Researcher: The target is an SseB protein N-terminal domain-containing protein from Dorea.

Target sequence: MSVDKSSVLKKLRESDAIYVLMSDCTRMPFVVCDPETYDDEVFIFFSEEDAMRGGQEFLKANNPLKIFNIEKKYLLPFYSSLFPIGVNCMVIGKGTEEEIAIQLGELVRRPEQKPGEEPIENPELQITAMYFMQKVRSQKELKLTDETKELQEELMAHYQRGRYITAISEDKKMPILNKDDGQVLMPIFTDVQEFLKFQNENRDMKYTMGVVEAARIPEAMGSEVTGVVVNPFGIDLQLNVSRPQK

Starting minibinder sequence: MDEREKFLKELYDKDGDYNPSIIALIDLFLYFIPDEKLSKEEVLEKLKNDKEYAKDFIEFIKFILKF

Predicted complex (target, then binder):
């Protein structure tokens, strides 16, 4: 019997819980680029037992994982949160006879946005950073392969095309982050959710949101700042940013 | 002070204007829960006046800030 997609969509909307494979490398859903469709996929199950079995292949392939339980109340916000991180596909029941791939857009309709009022989002940067981090943080000994170099080049390309949220204090200053190696970096955010995580961890200062295009970041940085941290309470991606010669 | 009272205290800044971070949370709420049919102003009114709605909103915040 073929798997009935309409039945699976109903279960995704109405189940008391789902179980999601989460990457320890990113603390976000574990993602795979499908070699045939090129979909960016997450893995969802209707029981913890199925999630444990379905995750074994990835664990054996050196992908450290945890299983995260999403309760019925949070299903819709969880599915909606997958769009900003660049996921378009959900693989349901991986490794079972009921395995099926479902496009996220078949499950969730995003709110209609007026032209020019679309929220700030950087899904291509997010998904590329997740693939990169899953590769580099899963290794005890970092190997710079052709694949990781290509991911780095893709990261920079997506960064350069993006618009980012910045945090602005009441006195109109942007925060900086001092790193252990002596680098001084400016936090930037791919979306409102990432900004709010930062605000939540810095409650003694009330920030407003600014918007900056990547091309303008070198001008916005203080003289001692050498780059940015994208999503410091998310993927925590450090990028060096060069200033143009005058 | 209970969780709802803390939230309502933070809703306004010292000048009586809405706290920008709370407004951003409402925008995120409406964006992630597209079946919610209320306007931003209607959400603000319910947060002030409806204890169960405020409780549900606070639980949404706790969930979304985990990721």
């Amino acid at each position: 019997m073929s798997v009935d997609k309409s039945s699976v969509l109903k279960k995704l909307r109405e189940s008391d819980a789902i179980y999601v494979l989460m990457s320890d490398c990113t603390r976000m859903p574990f993602v795979v680029c499908d070699p045939e469709t090129y979909d960016d996929e997450v893995f969802i199950f209707f029981s913890e037992e199925d999630a444990m079995r379905g995750g074994q292949e990835f664990l054996k392939a050196n992908n450290p994982l945890k299983i995260f339980n999403i309760e019925k109340k949070y299903l819709l916000p969880f599915y909606s949160s997958l769009f900003p991180i660049g996921v378009n596909c959900m693989v349901i029941g991986k490794g079972t006879e009921e395995e099926i791939a479902i496009q996220l857009g078949e499950l969730v309709r995003r709110p209609e946005q007026k032209p020019g009022e679309e929220p700030i989002e950087n899904p291509e940067l997010q998904i590329t950073a997740m693939y990169f981090m899953q590769k580099v943080r899963s290794q005890k000994e970092l190997k710079l392969t052709d694949e990781t170099k290509e991911l780095q080049e893709e990261l920079m390309a997506h960064y350069q095309r993006g618009r980012y949220i910045t945090a602005i204090s009441e006195d109109k200053k942007m925060p900086i982050l001092n790193k252990d190696d002596g680098q001084v970096l400016m936090p930037i955010f791919t979306d409102v959710q990432e900004f709010l995580k930062f605000q939540n961890e810095n409650r003694d200062m009330k920030y407003t949101m600014g918007v900056v295009e990547a091309a303008r970041i070198p001008e916005a940085m203080g003289s001692e700042v050498t780059g940015v941290v994208v999503n410091p309470f998310g993927i925590d991606l450090q990028l060096n940013v060069s200033r143009p010669q005058k | 002070m209970d969780e709802r009272e803390k939230f309502l205290k933070e809703l306004y800044d010292k000048d009586g204007d809405y706290n920008p971070s709370i407004i951003a949370l409402i925008d995120l709420f409406l964006y992630f829960i597209p079946d919610e049919k209320l306007s931003k102003e209607e959400v603000l009114e319910k947060l002030k006046n409806d204890k169960e709605y405020a409780k549900d909103f606070i639980e949404f915040i706790k969930f979304i800030l985990k990721f």

Modeller: Every structure and outcome here is computed, and none comes from a binding measurement.

Researcher: The first mutation is L25K, in the binder's second helix, where the leucine rests against target L196. What happens?

Modeller: Predicted binding is reduced. Lysine still reaches L196, but binder Y31, F32 and P34 lose contacts with target R110, S80 and L76, respectively. The substitution may shift how the helix sits in this design.

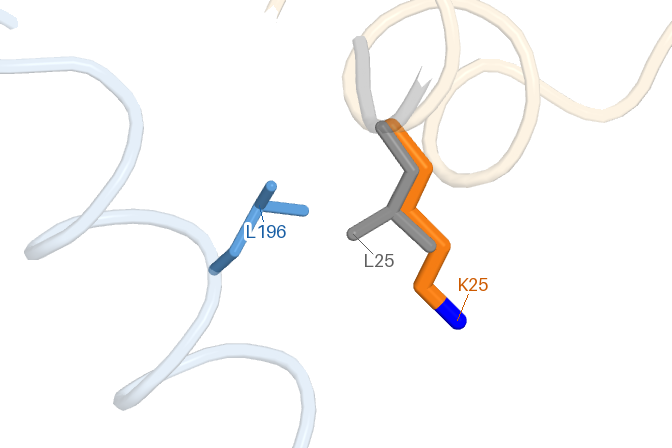
L25K beside target L196, with the old side chain gray, the new one orange and target residues blue. Each close-up shows one of several predicted models, with close polar atoms joined by dashes; the discussion ignores those that don't recur across predictions.

Researcher: Binder A24, next door, also touches target L196. What does A24S do?

Modeller: The modelled interface deteriorates sharply, leaving no reliable bound arrangement. Serine is hardly larger, so the cost may come from placing a hydroxyl against a nonpolar surface.

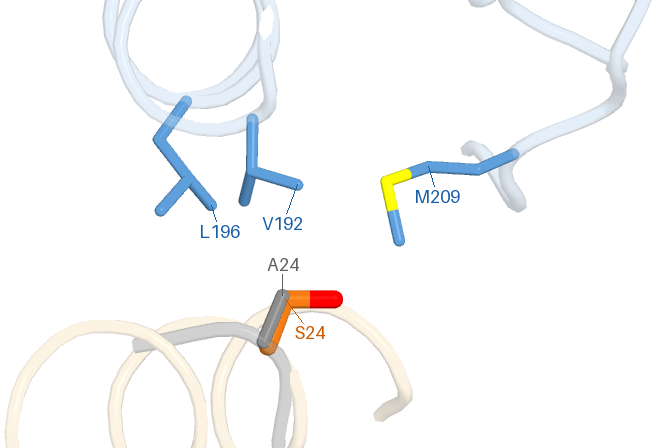
A24S with target V192, L196 and M209.

Researcher: And N19Y? That binder loop residue only grazes target K206.

Modeller: The design is predicted to bind far worse, and its placement becomes uncertain. So faint a contact doesn't explain this. Asparagine may help shape the start of the second helix.

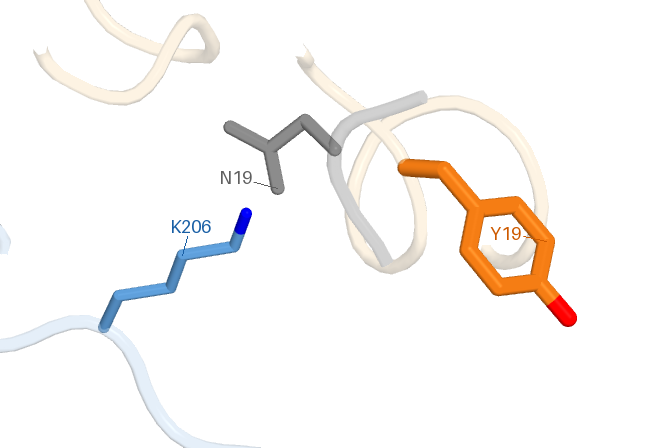
N19Y near target K206.

Researcher: Binder F32, in the second helix, lies against target P77, S80, S81, P84 and Q193, with a backbone hydrogen bond to S80. How does F32T fare?

Modeller: Predicted affinity decreases greatly, and no convincing complex emerges. Threonine is probably too short to cover the surface that an aromatic ring spans.

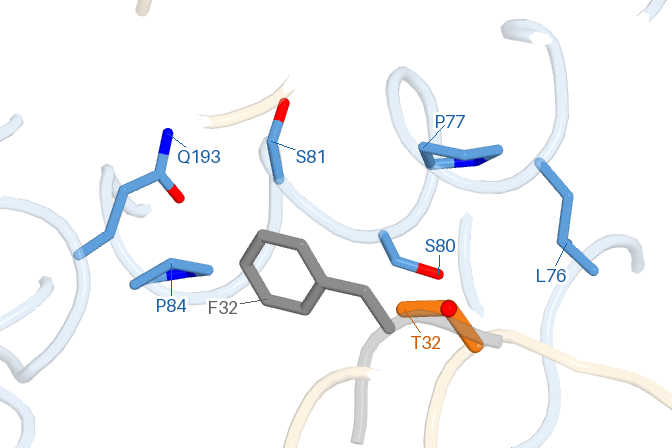
F32T among target L76, P77, S80, S81, P84 and Q193.

Researcher: In the binder's fourth helix, I64 meets target Q193 through packing and a backbone hydrogen bond. What about I64M?

Modeller: Predicted binding is greatly reduced, with no dependable docking position. Methionine is also hydrophobic, so isoleucine's compact, branched shape may be what matters.

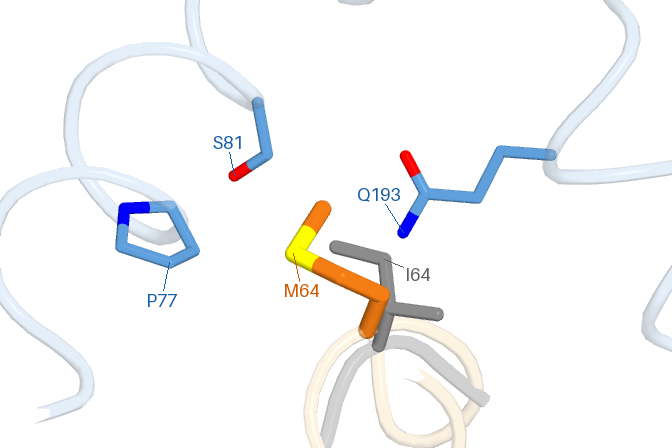
I64M with target P77, S81 and Q193.

Researcher: P34L changes a binder loop proline that nestles against target L76 and P111. What follows?

Modeller: The modelled interface deteriorates. Leucine keeps P111 but loses L76, and binder F32 parts from target P84. Proline's rigidity probably holds this loop in a useful shape.

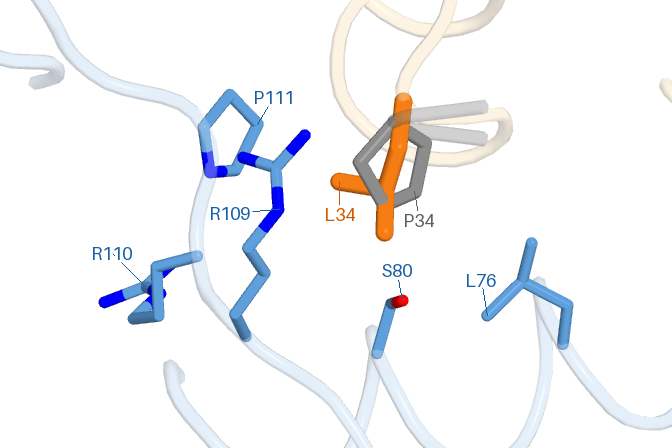
P34L with target L76, S80, R109, R110 and P111.

Researcher: Binder L65, in the fourth helix, leans on target L196, K197 and N200. What is the effect of L65E?

Modeller: This design is predicted to bind worse. Glutamate touches N200 and hydrogen-bonds to it but gives up L196 and K197, while binder A24 also loses L196. The polar bond apparently cannot repay the lost hydrophobic packing.

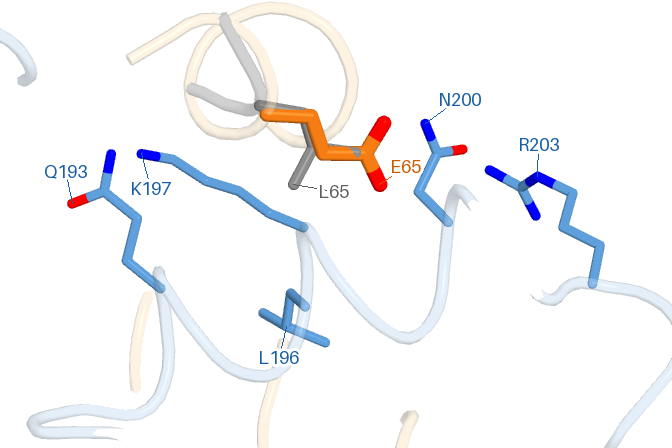
L65E with target Q193, L196, K197, N200 and R203.

Researcher: How about L28I, where the binder's second helix presses on target Q193?

Modeller: Predicted affinity decreases steeply, and the binder has no well-defined place on the target. Isoleucine branches closer to the backbone than leucine, which could spoil the local fit or weaken the helix.

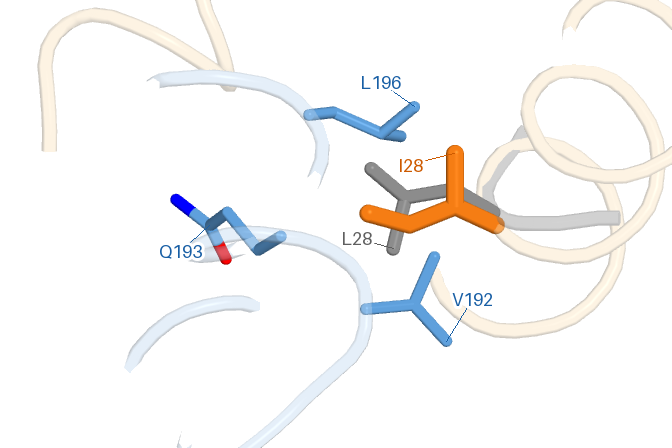
L28I with target V192, Q193 and L196.

Researcher: Binder F63, in the fourth helix, sits among target I70, Y74, P77 and F78. What comes of F63L?

Modeller: The modelled interface deteriorates severely, to the point that the binding geometry is unreliable. This hydrophobic, partly aromatic patch probably needs a broad ring that leucine cannot replace.

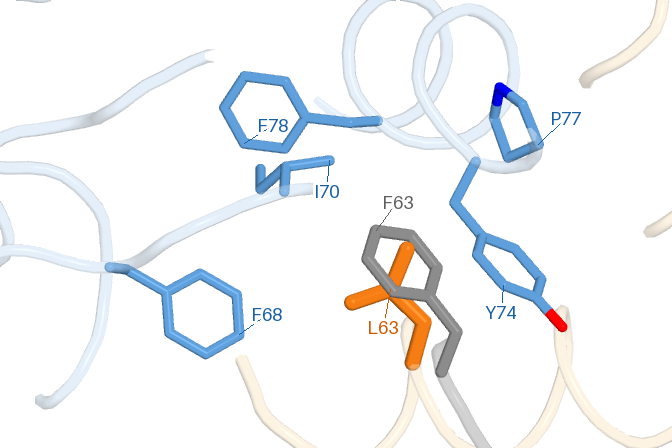
F63L among target F68, I70, Y74, P77 and F78.

Researcher: The binder's last residue, F67, contacts target M22, F68 and F78, and its backbone hydrogen-bonds to K197. What does F67M give?

Modeller: Predicted binding is improved, and this becomes the running best. Methionine retains the backbone bond but loses the ring's packing, so the contacts don't explain the gain. A flexible side chain may be easier to accommodate at the chain end.

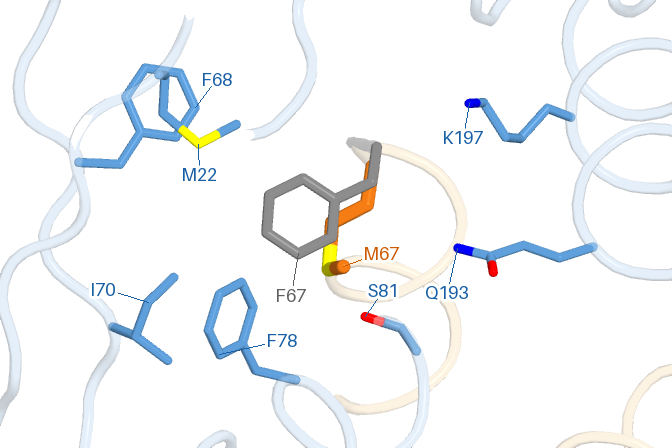
F67M with target M22, F68, I70, F78, S81, Q193 and K197.

Researcher: With M67 in place, what about E59L? That glutamate in the binder's fourth helix forms a salt bridge with target K73.

Modeller: Predicted binding is essentially unchanged, so the running best keeps E59. Leucine lies against target K73 and Y74, and that packing may roughly offset the lost charge pair.

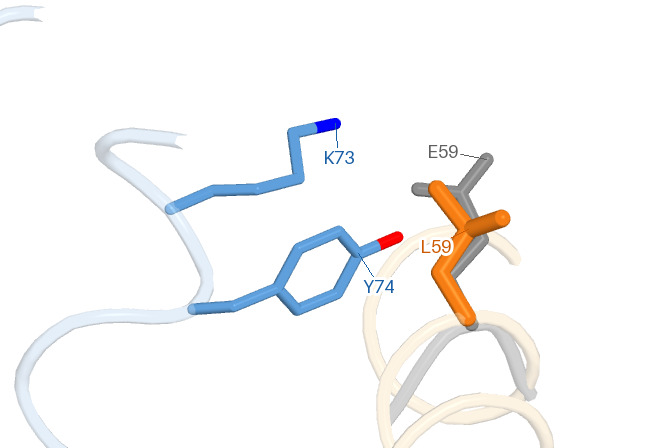
E59L beside target K73 and Y74.

Researcher: Back at binder I64, with its packing and backbone bond to target Q193, how does I64L compare?

Modeller: Predicted affinity decreases relative to the running best. The backbone bond survives, but the packing against Q193 goes. Together with methionine's result, this suggests a preference for isoleucine's particular shape.

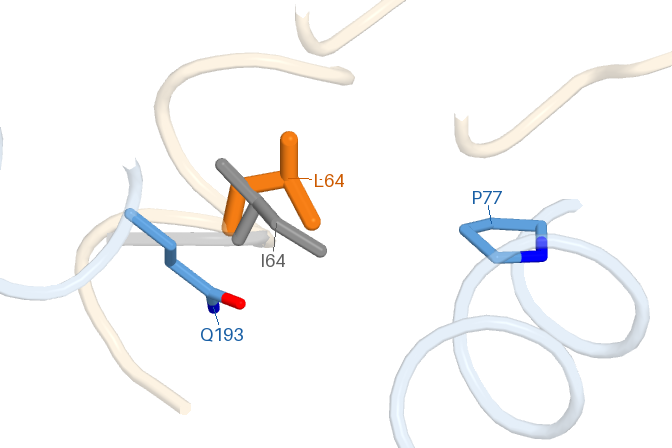
I64L with target P77 and Q193.

Researcher: A24W puts a large ring where the binder's alanine meets target L196 in the starting design. What is the outcome?

Modeller: Predicted binding is drastically reduced, and no trustworthy complex forms. Tryptophan probably crowds the target. Given serine's result too, the position seems to suit something both small and nonpolar.

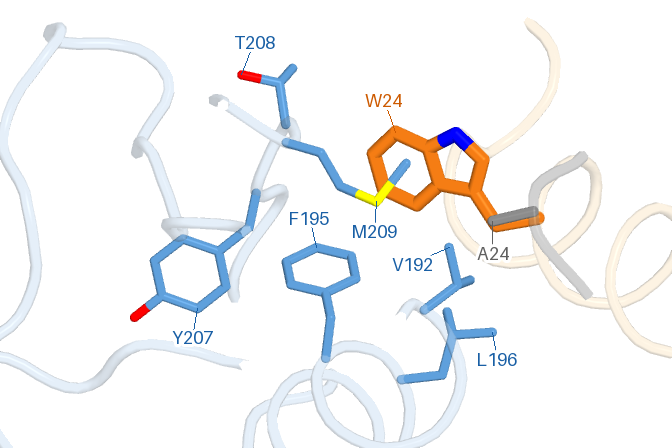
A24W with target V192, F195, L196, Y207, T208 and M209.

Researcher: What about F32Y, at the binder ring spanning target P77, S80, S81, P84 and Q193?

Modeller: The modelled interface improves, and Y32 joins M67 in the running best. Tyrosine loses P77 and P84, but still packs against S80, S81 and Q193 and keeps the backbone bond to S80. It also gains a hydrogen bond to Q193, so its hydroxyl probably suits this partly polar surface.

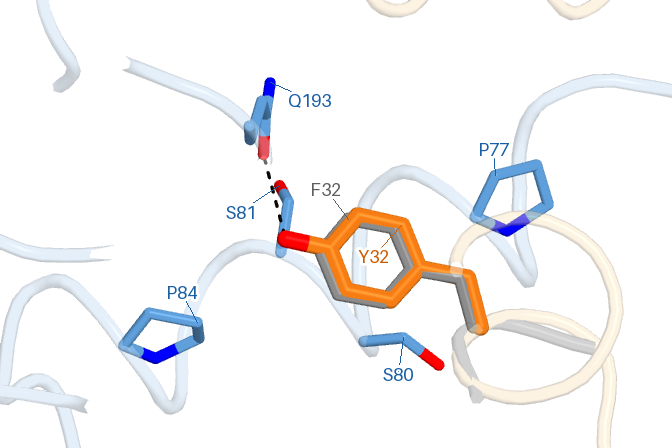
F32Y among target P77, S80, S81, P84 and Q193.

Researcher: Now take L30N, Y31H and E59W together. In the binder's second helix, L30 just brushes target P111, while Y31 hydrogen-bonds to R110 and lies against R110, P111, Q113 and P119. Binder E59 pairs with target K73 and touches Y74. How does the combination do?

Modeller: It is predicted to bind much worse than the running best, with no credible bound arrangement. Asparagine might weaken the helix, histidine might fit the target loop poorly, or tryptophan might be too bulky. Their effects cannot be separated.

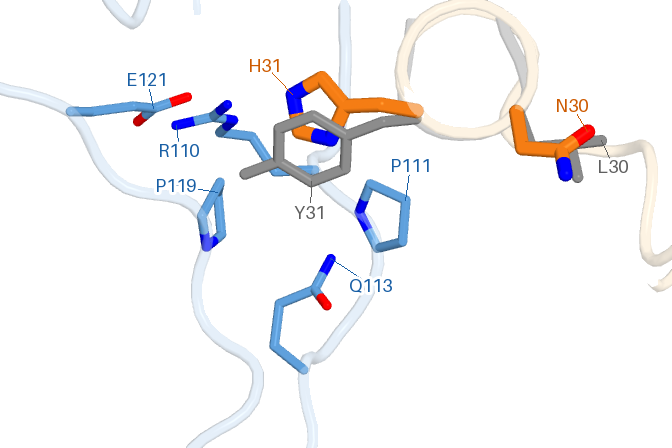
Y31H and L30N with target R110, P111, Q113, P119 and E121.

Researcher: And S21E, L25K and Y31L together, all in the binder's second helix? In the running best, S21 is only marginally in contact with target L196 and Q199, L25 rests on L196, and Y31 has its hydrogen bond to R110 and its packing along that loop.

Modeller: Predicted affinity increases, and all three mutations enter the running best. E21 lies against target Q199 and forms a salt bridge with R203, K25 still meets L196, and L31 retains only P119. Elsewhere, binder I33 gains target L76 and binder I64 gains P77, while binder A24 loses L196. The salt bridge may help, but no single mutation can be credited. L25K alone reduced predicted binding earlier, so its effect may depend on its neighbours, or the other mutations may outweigh it.

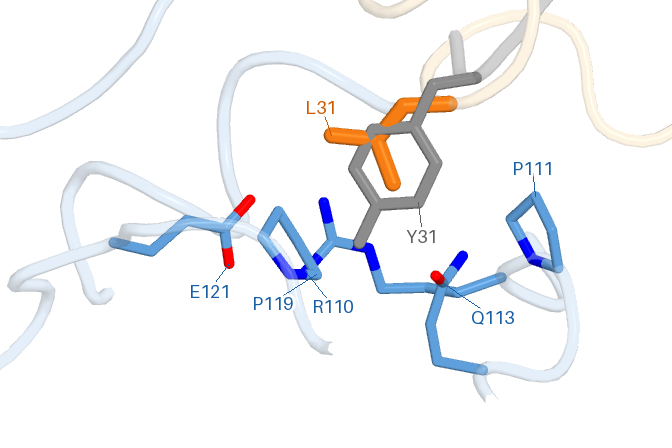
Y31L with target R110, P111, Q113, P119 and E121.

Researcher: Which design is best overall?

Modeller: That last one, carrying S21E, L25K, Y31L, F32Y and F67M. It is predicted to bind far better than the starting design, and its interface is modelled with confidence.

Final sequence: MDEREKFLKELYDKDGDYNPEIIAKIDLFLLYIPDEKLSKEEVLEKLKNDKEYAKDFIEFIKFILKM

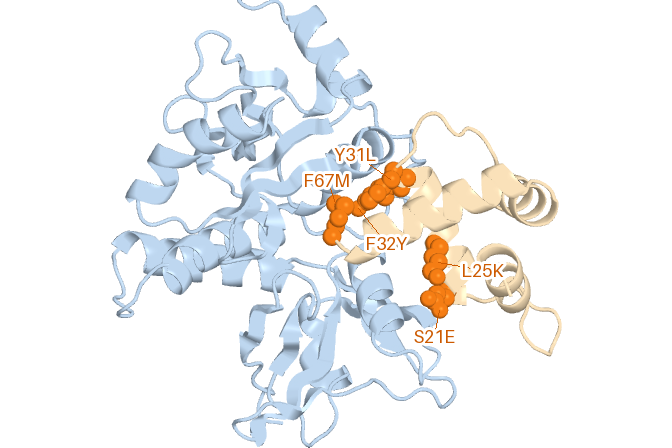
The final complex, with the target pale blue, the binder pale orange and side chains that differ from the start as orange spheres.

Researcher: What does this target want from a binder?

Modeller: The predictions favor closely fitted side chains from the binder's second and fourth helices. Binder position 63 suits phenylalanine against target I70, Y74, P77 and F78. Position 32 suits an aromatic ring over target S80 and S81, preferably tyrosine with its hydrogen bond to Q193. Around target Q193 and L196, they favor leucine at binder 28 and 65, isoleucine at 64 and alanine at 24. In the binder's loops, they favor keeping N19 and P34 and ending with methionine at 67.

There is more freedom at binder 59, where glutamate and leucine fare about equally. Glutamate at 21, facing target R203, is favored as part of a set with K25 and L31.

The predictions argue against shrinking the rings at binder 32 and 63, adding bulk or polarity at 24, or putting an acid at 65. Even conservative hydrophobic swaps at 28 and 64 are predicted to be costly.